# A nanobody against a Pseudomonas tail fiber assembly protein

A glutamate projects from a helix of this Pseudomonas tail fiber assembly protein, offering its carboxylate among tyrosine, glutamine and leucine neighbors. The binder facing it is a 118-residue nanobody. All structures and binding effects described here are computed, not measured.

Target: MSYAVRNDKQGWRAVSGPDDIGPDEWYCLESPPAPTPLPPTTHELAVYAVQERDQLLASATNRMGPLQDAIDEGVATADEVTRLKLWKQYRIALNRIEHQDGFPATVLWPVVPE

Starting nanobody: QVQLVESGGGLVQPGGSLRLSCAASGFTFSESWMNWYRQVPGQGLEWVTSISIHDVPFYADSVKGRFTVSRDNPKSTVSLQMNSLKPEDTGVYYCMALRQTGTLSWHWGQGTQVTVSS

In silico complex, binder last:
């Protein structure tokens, strides 16, 4: 079995012979190399970070709901009020990750409130 | 030394199931997104699924509902349960670790072959 291996190292396909390869491929007679993927692009890194941020925001909102309910019903403890404030600060920090100096190559995630 | 070792590939009939595993070492697994990609014959690498550092899964449209990704941080493993397999799922499956916390880094495994054929 012979192969057309992509010059960008992103994969291969089976071919009948060297006349079947395209302009961006090289002919490989046996055992095509494993793909060597390109590094993640800046756009791809941003997508990873934003998807994670959105899930963390949803989780935080679920944790905040009961705390807000206790406040609204006039039965919140001092601890519940303090915890709601911590969750609000956490969500603010999450919403600002795109403004961090290292974004998107690095992200400093805020600490989840306990 | 970073290592990612995929296992669990094989030959299966259409409609069958396989469970892939990726064993990781030499890096901070819990701070890494874990990803599955596949090399389908005649195409480049295709993203299949990812699982975040907070255990949140993401799936390509072509595998939603059939594949389930999971991670076990104490064992430094990520798994891919593949159900209702189709001939189009045939390929070499690679796991990939991406760390965006601190210094950016990424690492690829050597792949495991999955063949779906009657």
């Amino acid at each position: 079995m012979s192969y057309a291996v992509r010059n960008d190292k992103q994969g291969w396909r089976a071919v009948s012979g060297p006349d079947d390869i395209g302009p961006d491929e090289w002919y490989c007679l046996e055992s095509p190399p494993a793909p060597t993927p390109l590094p993640p692009t800046t756009h791809e890194l941003a997508v990873y970070a934003v998807q994670e941020r959105d899930q963390l925001l949803a989780s935080a909102t679920n944790r905040m709901g009961p705390l807000q309910d206790a406040i609204d019903e006039g039965v919140a403890t001092a601890d519940e009020v303090t915890r709601l404030k911590l969750w609000k600060q956490y969500r603010i920090a999450l919403n600002r990750i795109e403004h961090q100096d290292g974004f998107p190559a690095t992200v400093l995630w805020p600490v989840v409130p306990e | 030394q970073v290592q990612l070792v995929e296992s669990g590939g094989g030959l299966v009939q259409p409609g069958g199931s396989l469970r892939l595993s990726c064993a990781a070492s030499g890096f901070t697994f819990s701070e890494s997104w874990m990803n599955w990609y596949r090399q389908v014959p005649g195409q480049g690498l295709e993203w299949v699924t990812s699982i975040s550092i907070h255990d949140v899964p993401f799936y390509a449209d072509s595998v939603k509902g059939r594949f389930t990704v999971s991670r076990d941080n104490p064992k430094s493993t990520v798994s891919l349960q593949m159900n209702s397999l189709k001939p189009e799922d045939t390929g070499v499956y690679y796991c990939m670790a991406l760390r965006q916390t601190g210094t950016l880094s990424w690492h690829w495994g050597q792949g495991t072959q999955v063949t779906v054929s009657s």

Numbering runs sequentially along each chain rather than by an antibody scheme. Initially, the binder's CDR1 and CDR2 loops meet the helix around target Tyr48 and Glu52, while CDR3 reaches target Leu45 and the loop around Val107. Each mutant is made from, and compared with, the best design so far, called the baseline.

## 1. V56I and T103S

Binder Val56, in CDR2, rests against target Gln55, while Thr103, in CDR3, only grazes target Thr106. Together, V56I and T103S raise predicted affinity, and the mutant becomes the baseline.

Ile56 and Ser103 keep the same partners, and the backbone of binder His54 gains a hydrogen bond to target Glu52. The longer isoleucine may fit the helix better, but neither mutation can be credited alone.

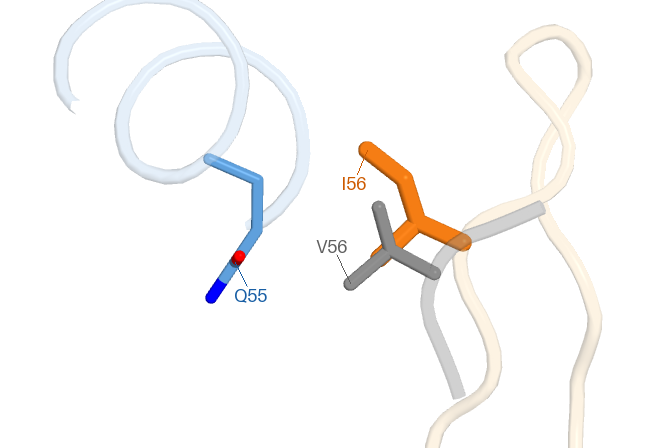
V56I beside target Gln55, with the old side chain in gray, the new one in orange and target residues in blue. Each close-up shows one of several predicted models, with close polar atoms joined by dashes; some don't hold up in repeat predictions, and the text doesn't count them.

## 2. S52T

Binder Ser52, in CDR2, lies against target Glu52 and hydrogen-bonds to it. The modelled effect of S52T is to weaken binding, so the baseline stands.

No reliable pose emerges. Threonine retains a hydroxyl, which suggests that its added methyl group crowds the site or turns that hydroxyl away.

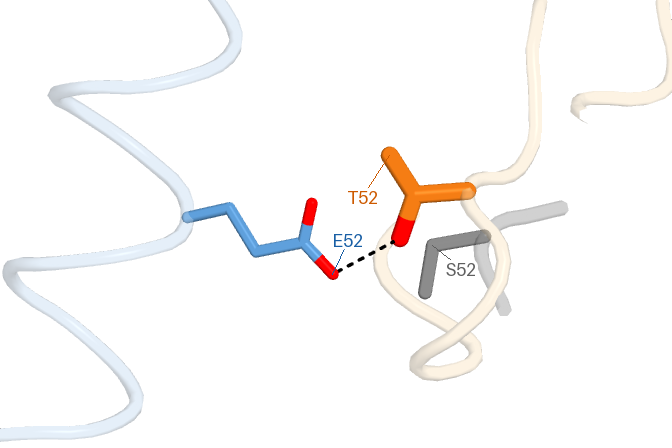
S52T with target Glu52.

## 3. W33R

Binder Trp33, in CDR1, covers target Tyr48 and Glu52, making a hydrogen bond to the latter. Given W33R, predicted binding rises, and the mutation is carried forward.

Arg33 keeps only the Tyr48 contact. Binder Ile56 now reaches target Leu56 and binder Phe58 reaches target Gln55, although binder Asn35 and Gln39 lose hydrogen bonds. No salt bridge appears; replacing a bulky ring with a flexible, polar chain may simply let CDR2 settle closer.

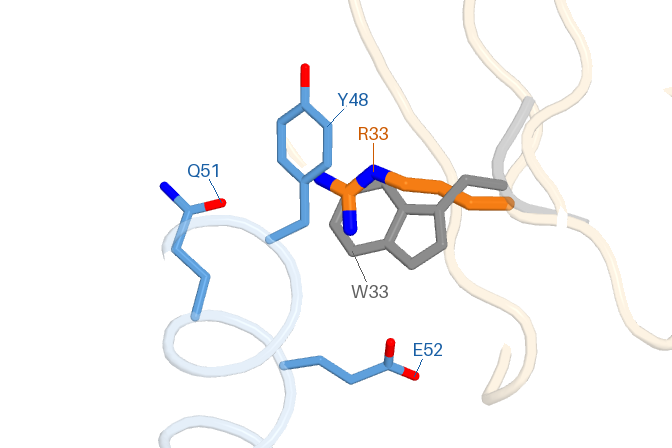
W33R with target Tyr48, Gln51 and Glu52.

## 4. R33N

Binder Arg33 leans on target Tyr48. With R33N present, the binder's hold is expected to stay about the same, and the baseline keeps arginine.

Asn33 merely brushes target Glu52, but binder Asn35 takes over at Tyr48, with packing and a hydrogen bond. Neither length nor positive charge seems essential at position 33, perhaps because a neighbor can compensate.

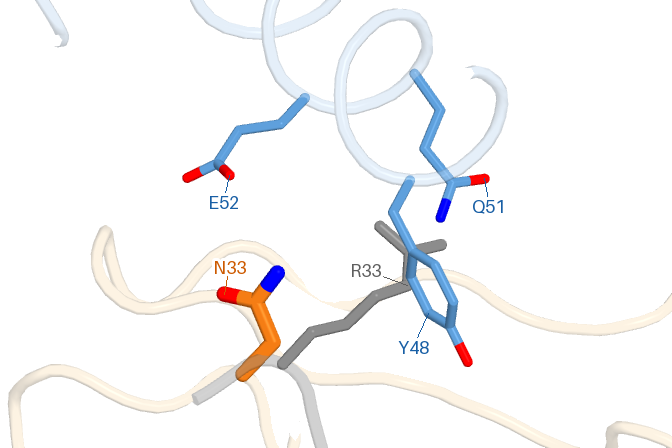
R33N with target Tyr48, Gln51 and Glu52.

## 5. G102F

Binder Gly102, in CDR3, skims target Thr106, Val107 and Leu108. The prediction for G102F is higher affinity, making this mutant the baseline.

Phe102 lies against Leu108, and a backbone hydrogen bond forms elsewhere between binder Leu45 and target Gln10. The ring probably buries a hydrophobic surface that glycine, lacking a side chain, leaves exposed.

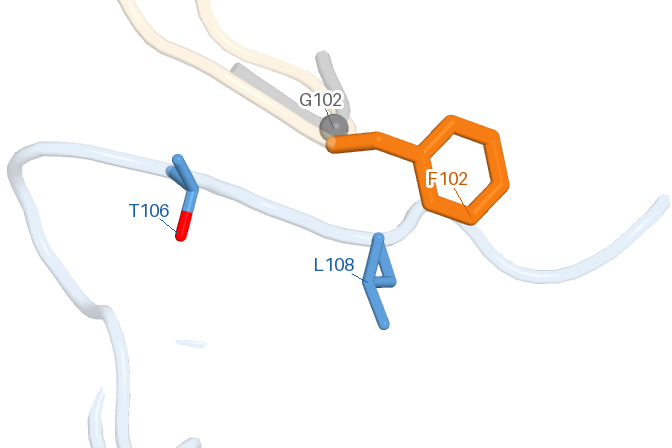
G102F with target Thr106 and Leu108.

## 6. H54W

Binder His54, in CDR2, contacts target Glu52, Leu56 and Trp109, and hydrogen-bonds to the glutamate through both side chain and backbone. In the model, H54W appears to compromise binding, and it is set aside.

Trp54 touches the same residues but loses the hydrogen bonds. A new salt bridge between binder Arg33 and target Glu52 does not make up the difference. Histidine's smaller ring is probably better placed to serve the carboxylate.

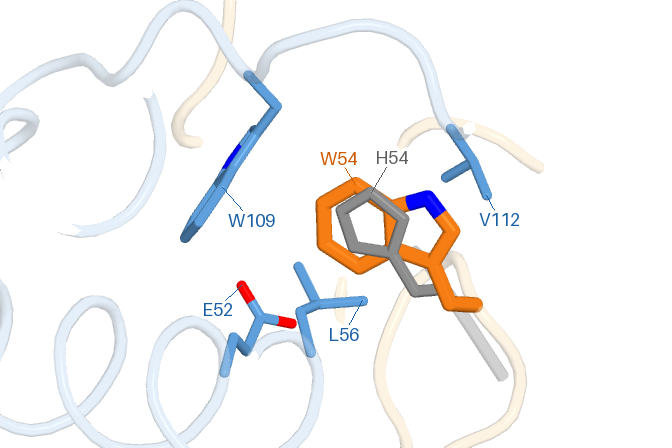
H54W with target Glu52, Leu56 and Trp109.

## 7. R33V and F58V

Binder Arg33 contacts target Tyr48, and Phe58, in CDR2, spans target Gln51 and Gln55. Combining R33V with F58V lowers predicted affinity sharply, and neither is kept.

Val33 still meets Tyr48, but Val58 has no lasting contact with the target, and binder Ile56 slips off target Leu56. Losing the ring at position 58 is a plausible cause, though the change at 33 may contribute.

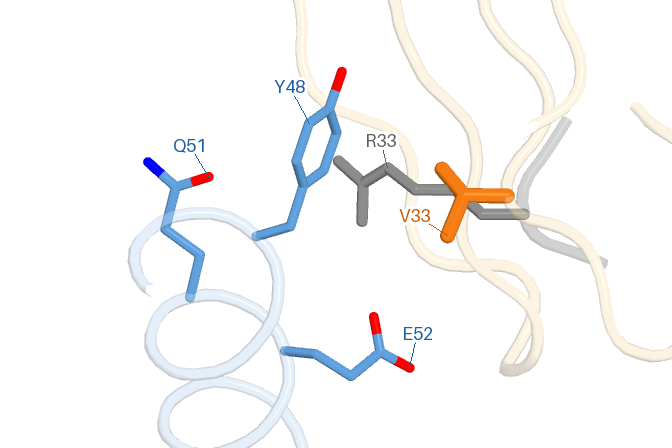
R33V with target Tyr48, Gln51 and Glu52.

## 8. R33P

The baseline's Arg33 still rests on target Tyr48. What R33P does to computed binding is weaken it greatly, so arginine stays.

The complex cannot be placed with confidence. Proline restricts the backbone and removes its amide hydrogen, which could distort the end of CDR1.

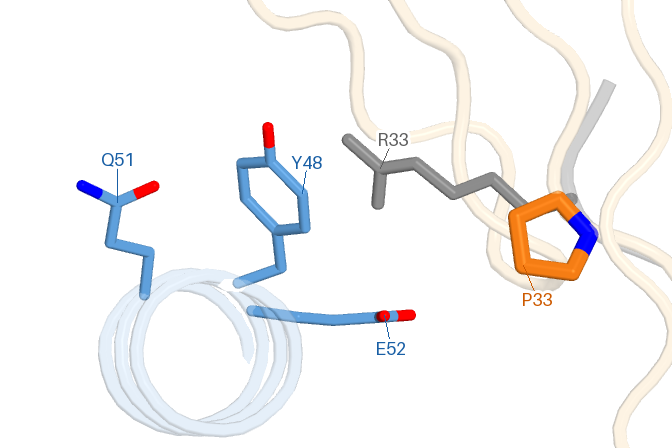
R33P with target Tyr48, Gln51 and Glu52.

## 9. I56A and S103T

Binder Ile56 touches target Gln55 and Leu56, while Ser103 sits at the edge of target Thr106. Given I56A and S103T, predicted binding drops steeply, and the baseline is unchanged.

Ala56 reaches only Gln55, and binder His54 loses target Trp109. Thr103 is as peripheral as the serine it replaces. The loss of hydrophobic bulk at 56 is therefore the likelier explanation, although the mutations are not separated.

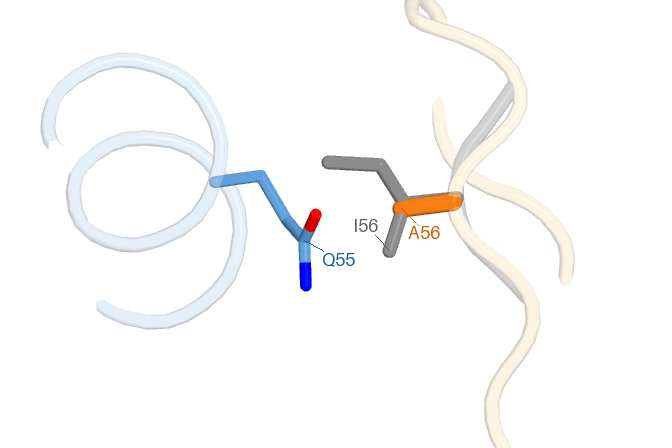
I56A with target Gln55, the old binder superimposed on the new pose.

## 10. S52I

Binder Ser52 offers its hydroxyl to target Glu52. With S52I in place, the binder's hold is expected to loosen greatly, so serine remains.

Ile52 scarcely reaches the glutamate, and binder His54 loses its packing on target Glu52 and Trp109. A branched hydrocarbon cannot replace the hydrogen bond, and it apparently displaces its neighbor too.

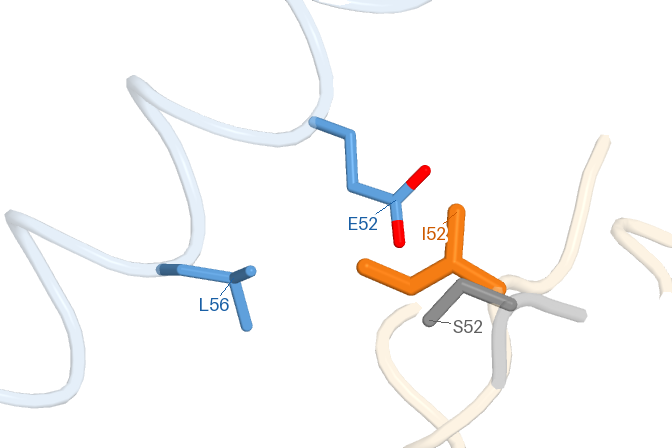
S52I with target Glu52 and Leu56.

## 11. R33G

R33G removes the binder side chain that lies along target Tyr48. Predicted affinity goes down, and the mutant is dropped.

Gly33 makes no persistent contact, and unlike asparagine it brings no compensation from binder Asn35. Glycine may also leave the loop too flexible.

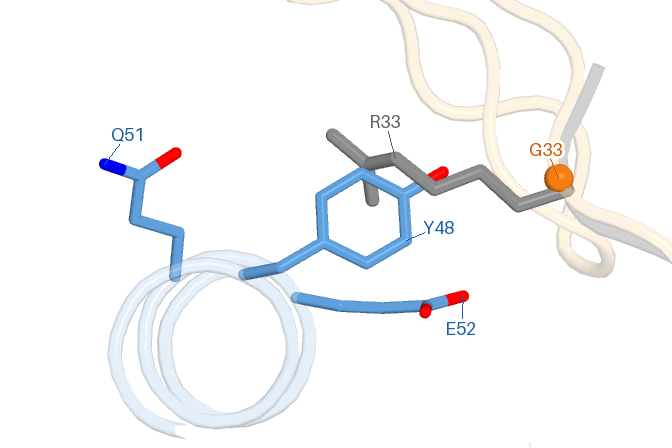
R33G with target Tyr48, Gln51 and Glu52.

## 12. S52R

S52R puts a positive charge where binder Ser52 hydrogen-bonds to target Glu52. The calculation suggests that it compromises binding severely, and the baseline stands.

There is no trustworthy pose to inspect. Opposite charges attract, but arginine is probably too large for a space suited to serine.

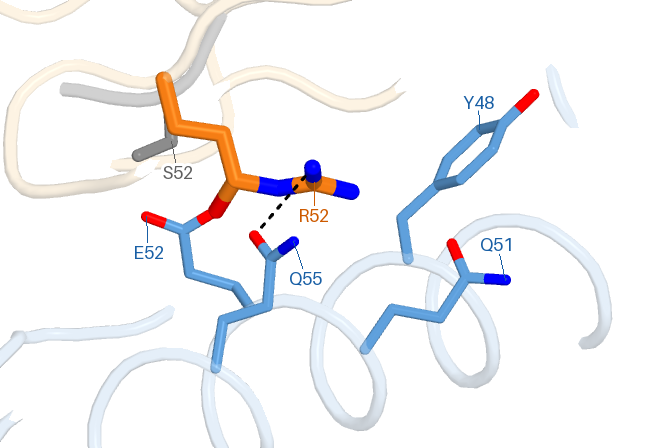
S52R with target Tyr48, Gln51, Glu52 and Gln55.

## 13. F58Y

Binder Phe58 lies across target Gln51 and Gln55. F58Y raises predicted affinity and joins the baseline.

Tyr58 preserves that packing and adds a hydrogen bond to target Glu52. Binder Ser52 and His54 keep their side-chain hydrogen bonds to the glutamate, though the His54 backbone bond is lost. The gain probably comes from adding a donor without giving up the ring.

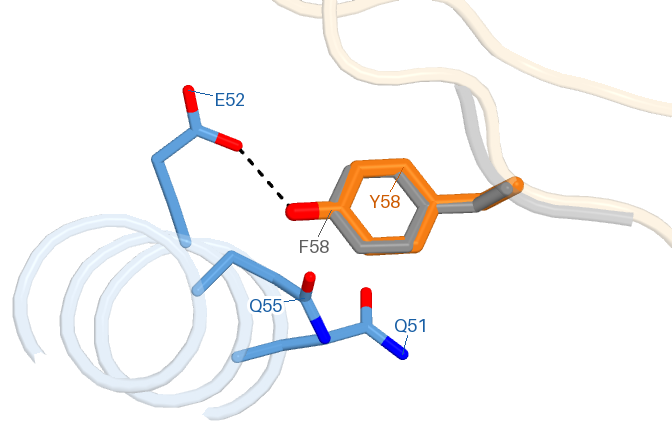
F58Y with target Gln51, Glu52 and Gln55.

## 14. I53L

Binder Ile53, in CDR2, rests on target Trp109. I53L leaves modelled binding about as it is, and isoleucine is retained.

Leu53 makes the same contact. The tryptophan seems to accept either shape of a similarly sized hydrocarbon.

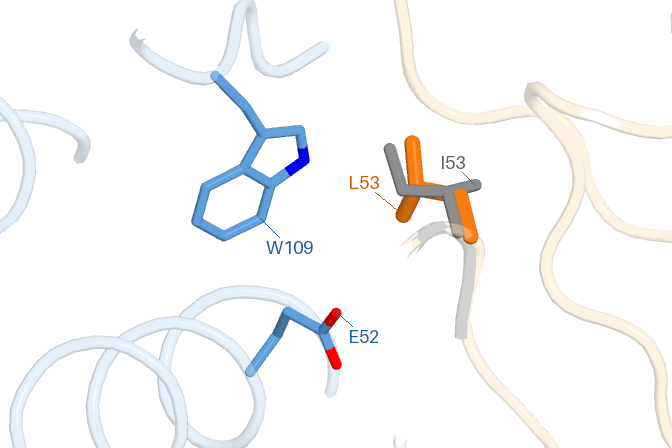
I53L with target Glu52 and Trp109.

## 15. S52P

In the current baseline, binder Ser52 remains hydrogen-bonded to target Glu52. Given S52P, predicted binding falls a long way, and the mutation is not kept.

Pro52 contacts target Gln55 instead. Binder His54 shifts toward Gln55 too, giving up its packing on target Glu52 and Trp109. Proline both removes the hydroxyl and appears to reposition CDR2.

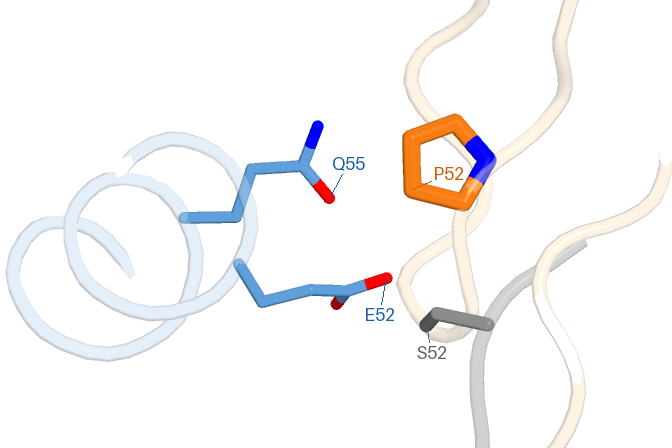
S52P with target Glu52 and Gln55.

## 16. R33V and F102I

Binder Arg33 meets target Tyr48, and Phe102 meets target Leu108. With R33V and F102I together, the binder's hold is expected to loosen, so the baseline stays.

Val33 has no stable partner, while Ile102 still touches Leu108. The lost Tyr48 contact, the smaller side chain at 102, or both could be responsible.

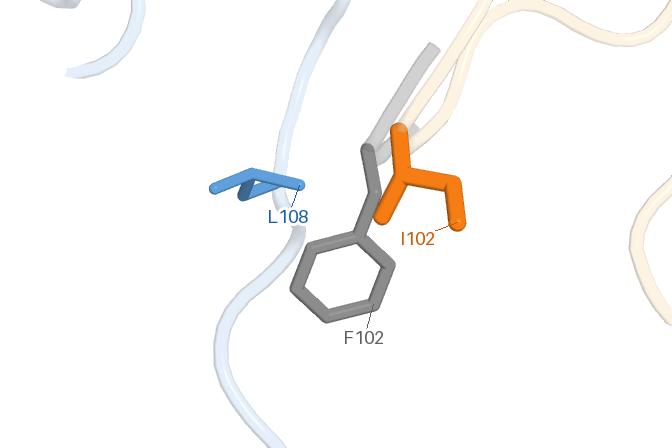
F102I with target Leu108.

## 17. S52H and F102V

Binder Ser52 hydrogen-bonds to target Glu52, and Phe102 covers target Leu108. For S52H with F102V, the prediction is much lower affinity, and neither is adopted.

The pose is too uncertain to assign contacts. Crowding by histidine would agree with the other substitutions at 52, but the share due to Val102 is unknown.

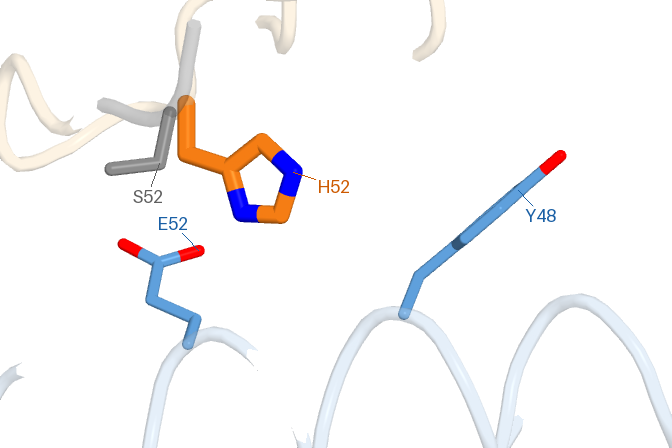
S52H with target Tyr48 and Glu52.

## What the target asks of a binder

The best design is mutant 13, carrying W33R, V56I, F58Y, G102F and T103S. Its interface is modelled with confidence, and it is predicted to bind far better than the starting nanobody.

Final nanobody: QVQLVESGGGLVQPGGSLRLSCAASGFTFSESRMNWYRQVPGQGLEWVTSISIHDIPYYADSVKGRFTVSRDNPKSTVSLQMNSLKPEDTGVYYCMALRQTFSLSWHWGQGTQVTVSS

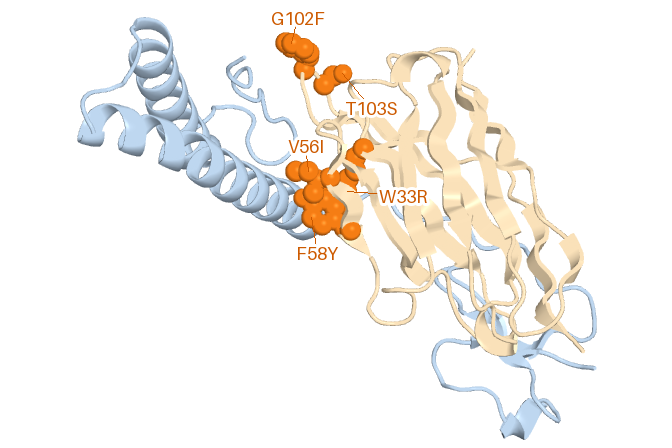
The whole final complex, with the target in pale blue, the binder in pale orange and side chains that differ from the start as orange spheres.

The predictions favor surrounding target Glu52 with well-fitted hydrogen-bond donors: a small serine at binder position 52, histidine at 54 and tyrosine at 58, whose ring also covers target Gln51 and Gln55. Hydrophobic packing completes the site, with isoleucine or leucine at binder 53 against target Trp109, phenylalanine at 102 against target Leu108 and, less certainly, isoleucine at 56 against target Gln55 and Leu56. Near target Tyr48, binder position 33 does best with polar arginine or asparagine.

Binder Gln100 hydrogen-bonds to the target backbone, Leu98 and Leu104 lie on target Leu45, and Trp106 and Trp108 rest on target prolines. These positions are never varied, so their preferences are untested.

The predictions argue against replacing binder Ser52, even with threonine, against tryptophan at 54, and against glycine or proline at 33. Shrinking the side chains at 56, 58 or 102 also looks unfavorable, although that evidence comes from paired mutations.